# Minibinder against thiamine-phosphate synthase: what each mutation did at the interface

The target is thiamine-phosphate synthase from Oxalobacteraceae, and the chain shown may be only one domain of it. The binder is a 63-residue minibinder.

Target sequence: MPVCLNEALLKKDEESMKGLYIVTPDWDDTAKMVEVTEKALKGGAEIVQYRHKTAGPQLRLEQAKALQAVCKKYNKPFIINDYVDLCLELDADGIHVGGMDAPVKKVRAAVGPDKIVGASCYGDLNLARSATHDGATYVAFGGFYPSRVKKYPVTTPLDIVSEWKKEQPDMPVCVIGGMDVEKGAPLVAKGAEMVAVVSGVYFQDDPEAAAREFVKLFK

Starting binder sequence: SDEEDIARLFQALLVLYELSQGDEDLARRDLEARFDADDPEVRRLIEEARREFREYMGLEDAQ

Modelled complex:
């Protein structure tokens, strides 16, 4: 049964995988992480990813449980970064992975046909094509604004977004990497459904107000 | 080619560095976890991409 295509259509009708996508910073203070996440959700964040690259397993479980509860309160998708076992243990709404080819296929097999699977594709359309074939729900592009490297033209062109949407109009696109409203605006204009943000929301004096400014990109 | 692979790894480093709010060591560790760094050829390419990234960003070797 080709449930992945049917699931994508159902999510499109419910407007899932569109809007401000917040990604947690590496904070050890669970109460602060929860408080700021809730403020961002009040401000209109649509998707939350739990990411903590230095936490041990006990802290990861504590924080992911707490964030999942807040996401359920606001009826918004909750995504785990990297850790398939944590995603399954909590029955989170999805998982986000990156790297070369293999993770998406294995992750899809492990989490089943119904969960959201996001894939980091950086500036590489071939990674996006492979991720789509292997069962990703959305693809993520980044590296748009850095200066040229001396030996290589490695800046991701903004047009990767519009080119991808022309090739795969039904595959949602998230743009990432140092996003603020100014950097996100032209990417959304080119067809990006999501803008992923860490510091542009979490490190602001008023995360609710910061989230509202990003939400204006998607009106 | 090696040059194309290094460019991809450099792009990944840019994203991971920004996601880690400028923590280069965390970005490097995240890169190594995402790409098969146990493969000696992959490790070599990662080291070249890191060298280009550090030069580009103006970062020096760890003190």
């Amino acid at each position: 049964m080709p449930v992945c295509l049917n699931e994508a259509l159902l999510k499109k009708d419910e407007e899932s995988m569109k809007g401000l996508y917040i990604v947690t910073p590496d904070w050890d203070d669970t109460a602060k992480m929860v408080e700021v996440t809730e403020k961002a959700l009040k401000g209109g964040a649509e998707i939350v990813q739990y990411r903590h690259k230095t936490a041990g397993p006990q802290l990861r479980l504590e924080q992911a449980k707490a964030l999942q509860a807040v996401c359920k309160k606001y009826n918004k998708p909750f995504i785990i970064n990297d850790y398939v076992d944590l995603c399954l243990e909590l029955d989170a709404d999805g998982i986000h992975v990156g790297g070369m080819d293999a993770p998406v296929k294995k992750v899809r097999a492990a989490v089943g046909p119904d969960k959201i699977v996001g894939a980091s594709c950086y500036g590489d359309l071939n990674l996006a094509r492979s991720a789509t074939h292997d069962g990703a729900t959305y693809v993520a592009f980044g590296g748009f604004y850095p200066s040229r490297v001396k030996k290589y033209p490695v800046t991701t062109p903004l047009d990767i977004v519009s080119e991808w949407k022309k090739e795969q109009p039904d595959m949602p696109v998230c743009v990432i990497g140092g996003m603020d409203v100014e950097k996100g605006a032209p990417l959304v204009a080119k067809g990006a459904e999501m803008v992923a943000v860490v510091s542009g929301v979490y490190f602001q004096d008023d995360p609710e107000a910061a989230a509202r400014e990003f939400v204006k990109l998607f009106k | 080619s090696d040059e194309e692979d290094i460019a991809r790894l450099f792009q990944a480093l840019l994203v991971l560095y920004e996601l880690s709010q400028g923590d280069e060591d965390l970005a490097r560790r995240d890169l190594e976890a995402r790409f098969d760094a146990d493969d000696p050829e992959v490790r070599r390419l990662i080291e070249e991409a890191r060298r280009e990234f550090r030069e580009y960003m103006g970062l020096e070797d760890a003190q």

All structures and binding changes below were predicted by a computational model; none was observed in an experiment.

## The site and the starting contacts

The binder lay across a set of target loops. Its helix 1 ran over target Tyr122, Gly142 and Ile176, with binder Arg8 paired to target Asp124 at one end and binder Leu19 near target Arg51 at the other. Helix 2 faced a charged patch: binder Asp30 met target Arg51 and Lys53, while binder Arg34 met target Asp82. Helix 3 sat by target Tyr152 and the loop at 146–149.

Each variant below was built on the parent sequence, meaning the best design up to that point.

## Helix 3 beside Tyr152

The first variant carried p.Tyr56Ala, in helix 3. The old tyrosine lay against target Pro146, Ser147, Arg148 and Val149. If this mutation was applied to the binder, binding was predicted to go up, so it was carried forward. The new alanine touched target Tyr152 instead. Perhaps the large ring was a poor fit here and a small side chain let the helix settle better.

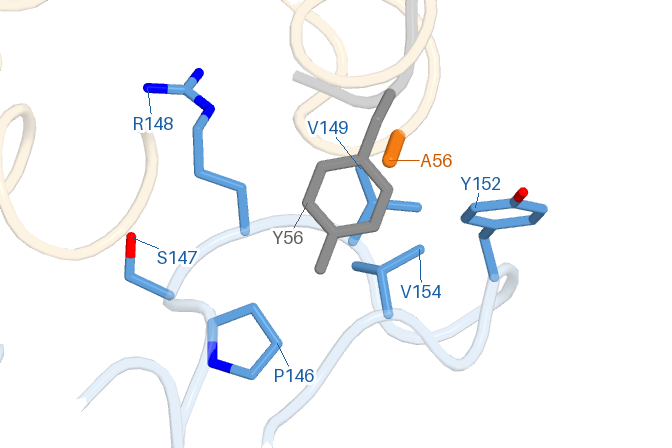
Close-up of p.Tyr56Ala, with the old side chain in gray, the new one in orange and target residues Pro146, Ser147, Arg148, Val149, Tyr152 and Val154 in blue. Each close-up shows one of several predicted models, with close polar atoms joined by dashes; the text goes by what most predictions agree on, which may be fewer bonds.

## The charged patch and the ends of helix 1

The next variant combined p.Ser20Arg, at the end of helix 1, with p.Asp30Thr, in helix 2. Ser20 had only grazed target Arg51, whereas Asp30 formed salt bridges with target Arg51 and Lys53 and sat uncomfortably near target Asp82. With both mutations, predicted binding came out far weaker than for the parent sequence, which stayed in place. The model gave no reliable placement, so new contacts can't be read. Both changes made the binder more positive beside a positive patch, a likely problem, but the pair can't be split.

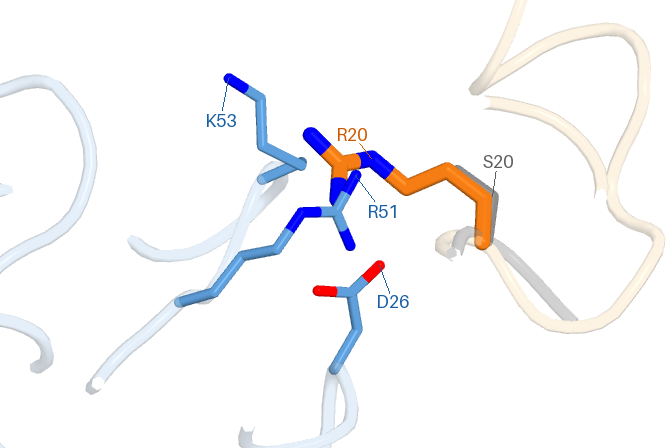
Close-up of p.Ser20Arg, laid onto the earlier design's pose, with target residues Asp26, Arg51 and Lys53.

Another variant paired p.Arg8Tyr, in helix 1, with p.Glu52Tyr, in helix 3. Arg8 had a salt bridge with target Asp124, and Glu52 a hydrogen bond to target Tyr152. Once both were made, the binder was expected to grip the target far more loosely than the parent sequence did, and neither was kept. Again the model settled on no trustworthy pose. Two bulky rings may have been hard to accommodate, though nothing here shows which one mattered.

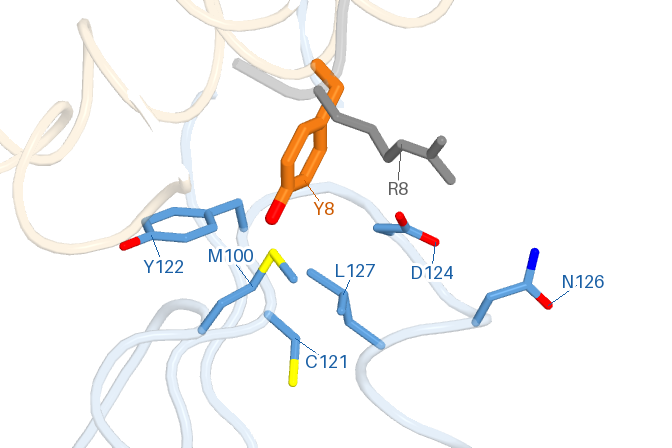
Close-up of p.Arg8Tyr, with target residues Met100, Cys121, Tyr122, Asp124, Asn126 and Leu127.

Then came p.Leu9Ala, in helix 1, with p.Gln21Glu, in the loop after it. Leu9 had no steady contact with the target; Gln21 rested on target Val198 and Phe203. If the two were applied together, binding was predicted to go down, and the parent sequence stood. The variant's pose was too uncertain to read. A charge beside nonpolar Val198 and Phe203 is one possible cost, but losing Leu9 could equally be to blame.

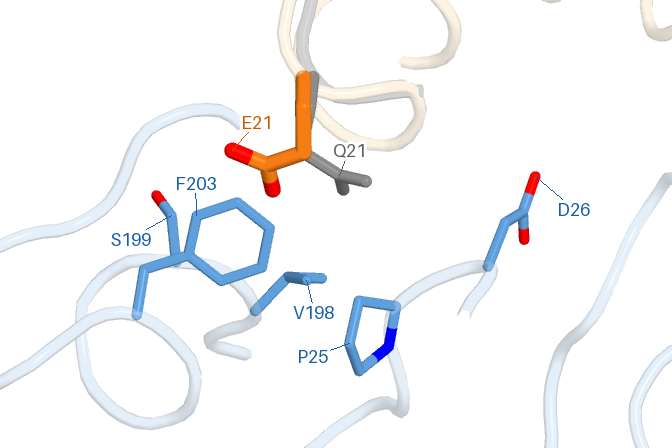
Close-up of p.Gln21Glu, with target residues Pro25, Asp26, Val198, Ser199 and Phe203.

The following variant was p.Arg34Lys, in helix 2. Arg34 made a salt bridge with target Asp82, despite the like charge of target Lys53 nearby. With this mutation, predicted binding came out stronger than for the parent sequence, and Lys34 was carried forward. The lysine kept the salt bridge, still had Lys53 close by, and also touched target Gly98. Probably the slimmer side chain held the useful charge while fitting better against the glycine.

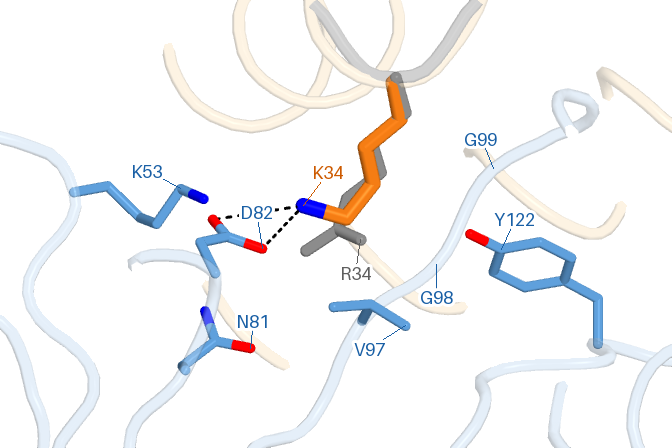
Close-up of p.Arg34Lys, with target residues Lys53, Asn81, Asp82, Val97, Gly98, Gly99 and Tyr122.

## Helix 1 over Tyr122 and the turn after it

Two helix 1 positions changed next: p.Arg8Ile and p.Ala12Val. Arg8 was paired with target Asp124, and Ala12 lay on target Tyr122. Once both were made, the binder was predicted to grip the target more loosely than the parent sequence did, so they were dropped. Ile8 made only a glancing approach to Asp124, Val12 stayed on Tyr122, and binder Phe35 lost its contact with target Gly99. Position 8 seems to have given up a charge pair without gaining a nonpolar contact, although Val12 may have contributed.

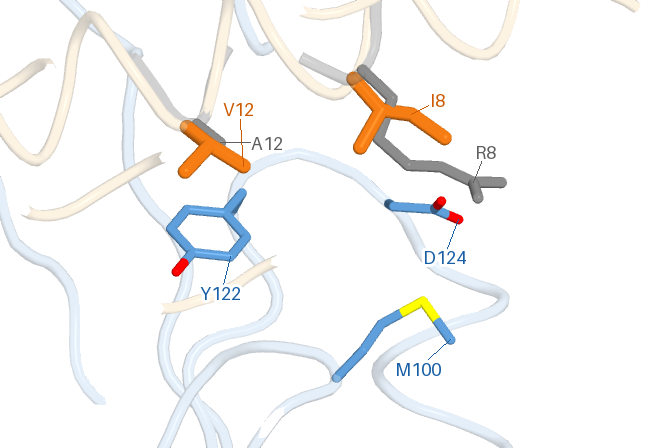
Close-up of p.Arg8Ile and p.Ala12Val, with target residues Met100, Tyr122 and Asp124.

The next variant had one mutation, p.Ser20Lys, at the end of helix 1, where the serine just reached target Arg51. If it was applied to the binder, binding was predicted to go down sharply, and Ser20 stayed. No dependable pose came back. A positive charge close to Arg51 is the likely trouble; this time no second mutation shared the blame.

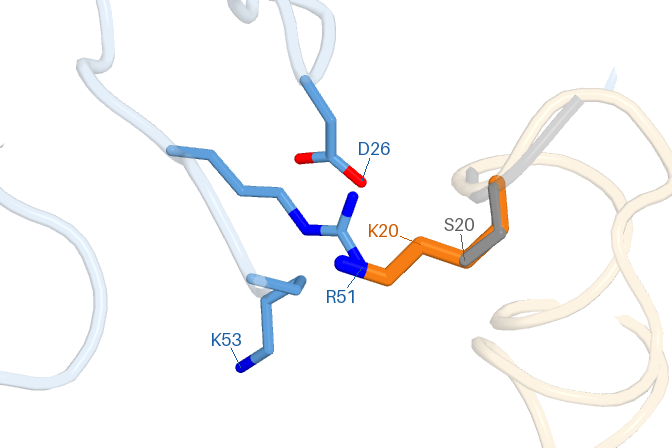
Close-up of p.Ser20Lys, laid onto the earlier design's pose, with target residues Asp26, Arg51 and Lys53.

In helix 2, p.Leu26Pro replaced a leucine that lay against target Lys53 and Thr54. With this mutation, predicted binding came out far weaker than for the parent sequence, which was retained. The model could not place the variant with confidence. Proline tends to disrupt helices, so the loss may reflect the binder's fold as much as the missing leucine.

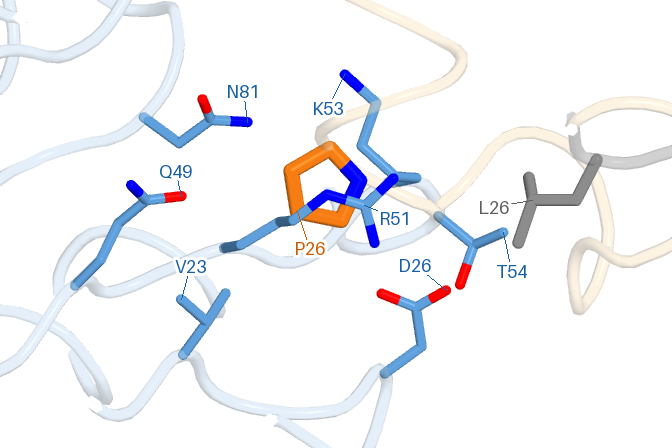
Close-up of p.Leu26Pro, laid onto the earlier design's pose, with target residues Val23, Asp26, Gln49, Arg51, Lys53, Thr54 and Asn81.

The loop after helix 1 was revisited with p.Gln21Met, where the glutamine touched target Phe203. Once this was made, the binder was expected to grip the target much more loosely than the parent sequence did, and Gln21 remained. Yet Met21 touched target Val198, Ser199 and Phe203, more than before. Elsewhere, binder Gln11 lost a hydrogen bond to the backbone of target Val154, and binder Glu18 lost its contact with target Gly178. Local contacts don't explain the drop; those distant losses may be part of it.

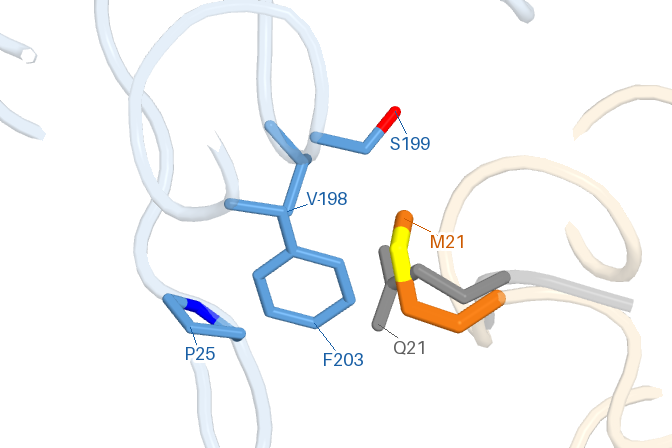
Close-up of p.Gln21Met, with target residues Pro25, Val198, Ser199 and Phe203.

## The Asp124 corner, the charged patch and Tyr152

This variant joined p.Arg8Leu, in helix 1, with p.Asp30Glu, in helix 2. Arg8 had its salt bridge with target Asp124; Asp30 had its own with target Arg51 and Lys53, with Asp82 near. If both were applied, binding was predicted to go up, and both were carried forward. Leu8 lay against target Tyr122 and Leu127, a sensible nonpolar match. Glu30 kept the Lys53 salt bridge, and binder Gln11 gained a hydrogen bond to the backbone of target Gly123. Against that, binder Leu14 lost target Pro146, and binder Phe35 lost target Gly99 and Met100. The two mutations' shares are unknown.

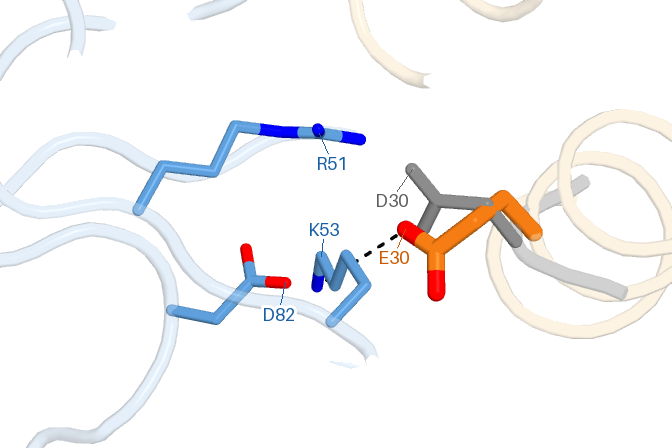
Close-up of p.Asp30Glu, with target residues Arg51, Lys53 and Asp82.

Next were p.Asp5Arg, in helix 1, and p.Glu52Leu, in helix 3. Asp5 had no steady target contact; Glu52 lay on target Pro153. With both, predicted binding came out stronger than for the parent sequence, and both were kept. Arg5 still touched nothing consistently, while Leu52 moved onto target Tyr152 and binder Leu14 regained Pro146. Leucine against an aromatic ring is a plausible gain, but Arg5 can't be ruled out as a contributor.

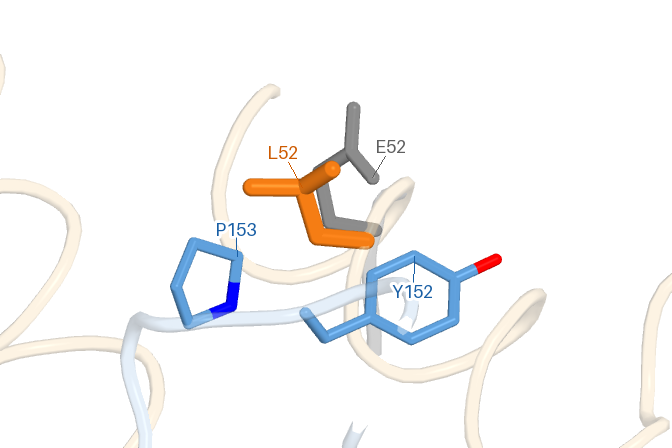
Close-up of p.Glu52Leu, with target residues Tyr152 and Pro153.

## The outer positions and the helix 1 core

A further variant held p.Glu4Ala, in helix 1, and p.Ala37Gly, in the loop after helix 2. Neither old residue had a steady target contact. Once both were made, the binder was predicted to grip the target about as tightly as the parent sequence did, which was left unchanged. The new residues made no contacts either, which fits the flat result. Small shifts elsewhere brought binder Phe10 to target Val149, binder Phe35 to Gly99, and binder Arg51 near the like charge of target Lys151.

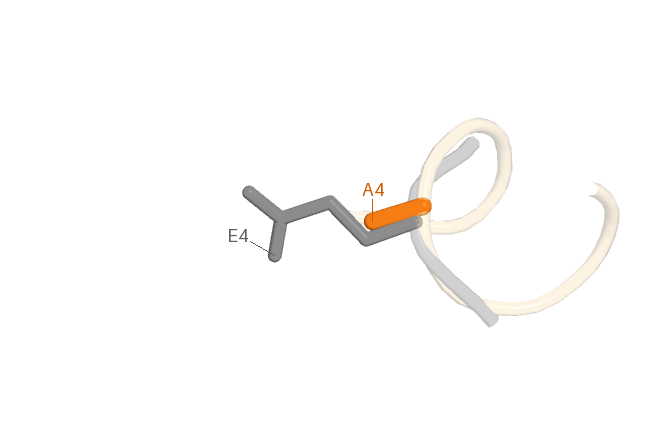
Close-up of p.Glu4Ala, where no target residue is close enough to be drawn.

The next pair was p.Gln11Arg, in helix 1, and p.Lys34Thr, in helix 2. Gln11 hydrogen-bonded to the backbone of target Gly123 and Val154 and touched Thr155. Lys34 had its salt bridge with target Asp82, contact with Gly99 and a backbone hydrogen bond with Met100. If both were applied, binding was predicted to go down, so neither was adopted. Arg11 kept both hydrogen bonds and reached target Tyr122 and Thr156, whereas Thr34 made only faint contacts. Losing the charge opposite Asp82 is the likelier cause, though the pair was never separated.

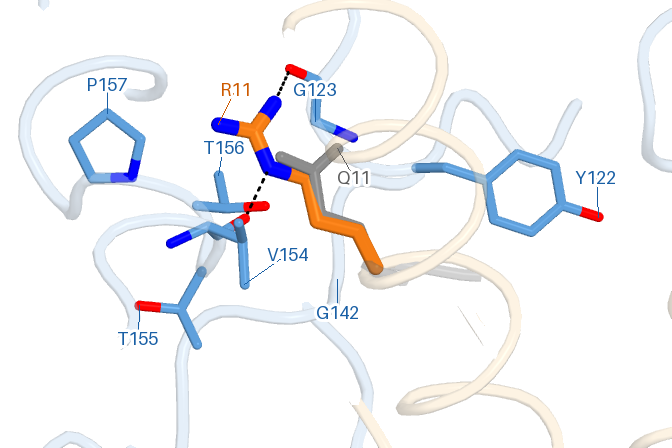
Close-up of p.Gln11Arg, with target residues Tyr122, Gly123, Gly142, Val154, Thr155, Thr156 and Pro157.

A single mutation, p.Leu8Asp, then replaced the helix 1 leucine resting on target Tyr122 and Leu127. With it, predicted binding came out weaker than for the parent sequence, and Leu8 stayed. Asp8 faced the like charge of target Asp124, which probably repelled it, and the nonpolar contacts were gone. Binder Gln11 also lost its hydrogen bond to Gly123, while binder Asp36 gained contact with target Met100.

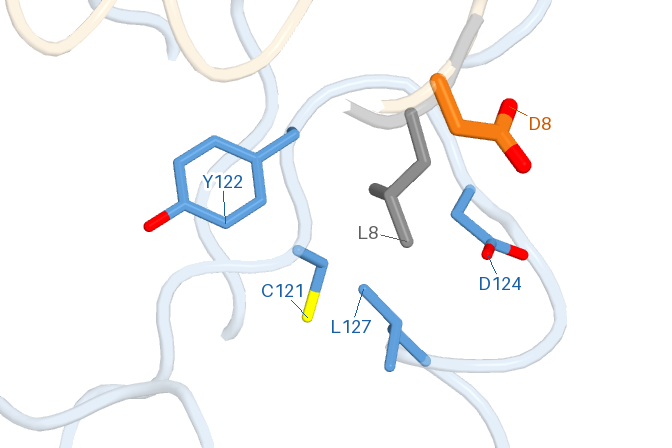
Close-up of p.Leu8Asp, with target residues Cys121, Tyr122, Asp124 and Leu127.

Two loop positions followed, p.Ala37Gly and p.Ala62Leu, the second near the binder's C-terminus. Neither alanine had a steady target contact. Once both were made, the binder was expected to grip the target about as tightly as the parent sequence did, and the parent was kept. Neither new side chain found the target, consistent with no change.

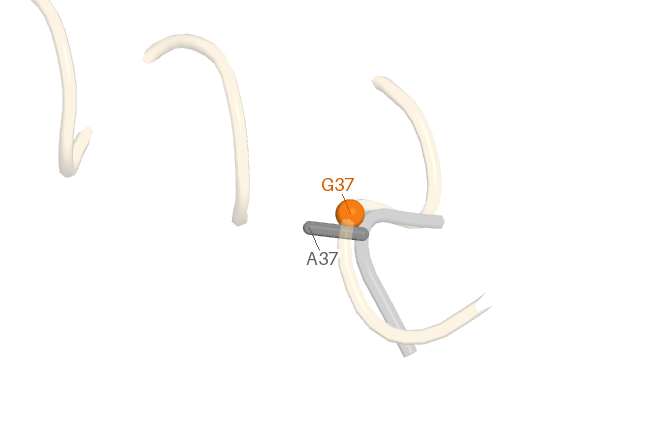
Close-up of p.Ala37Gly from the variant that also carried p.Ala62Leu, where no target residue is close enough to be drawn.

p.Ala37Gly was also made alone, again at a loop position without steady target contact. If it was applied to the binder, binding was predicted to stay flat, and the parent sequence stood. Gly37 made no contact, and binder Leu14 lost target Pro146 without visible cost. Position 37 simply seems to lie outside the interface.

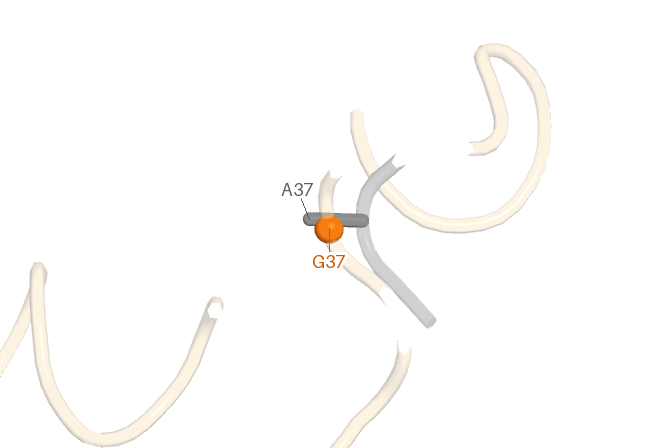
Close-up of p.Ala37Gly made alone, where no target residue is close enough to be drawn.

## The best design

The best design was therefore the parent carrying p.Asp5Arg, p.Arg8Leu, p.Asp30Glu, p.Arg34Lys, p.Glu52Leu and p.Tyr56Ala. Its predicted binding was far stronger than the starting design's, and the model was confident of its interface.

Final binder sequence: SDEERIALLFQALLVLYELSQGDEDLARRELEAKFDADDPEVRRLIEEARRLFREAMGLEDAQ

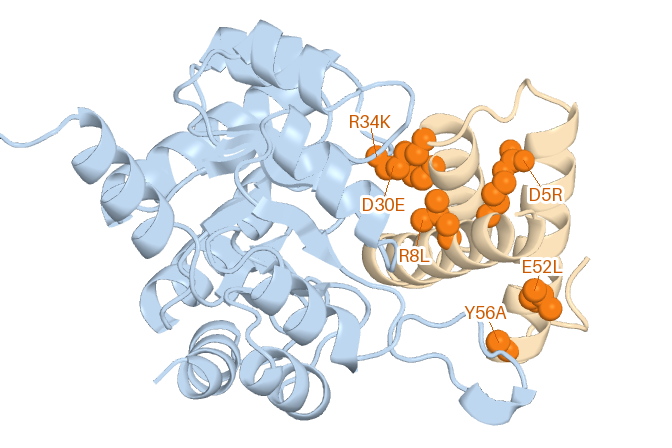
The whole final complex, with the target in pale blue, the binder in pale orange and the side chains that differ from the start as orange spheres.

## What this target wants from a binder

The predictions favored a mostly nonpolar helix 1 over target Tyr122, Gly142 and Ile176, with Ala12 and Val15 at its center. At position 8, leucine suited Tyr122 and Leu127, and aspartate beside Asp124 was worse when tested alone. Gln11 was worth keeping for its hydrogen bonds to the target's backbone; arginine there was tried only in a weaker pair.

The charged patch called for matched charges: an acid at 30 facing Arg51 and Lys53, and lysine at 34 facing Asp82. Lysine beat arginine there on its own, while threonine at either position appeared only in weaker pairs. Positive charge at 20 is best avoided, as is proline at 26, where leucine served well. Gln21 should stay, since methionine alone was much worse for reasons the contacts don't settle.

On helix 3, alanine at 56 was better than tyrosine, and leucine at 52 looked favorable against Tyr152, though it was tested only alongside Arg5. Position 37 tolerated glycine with no predicted gain, so mutations are better spent where the binder meets the target.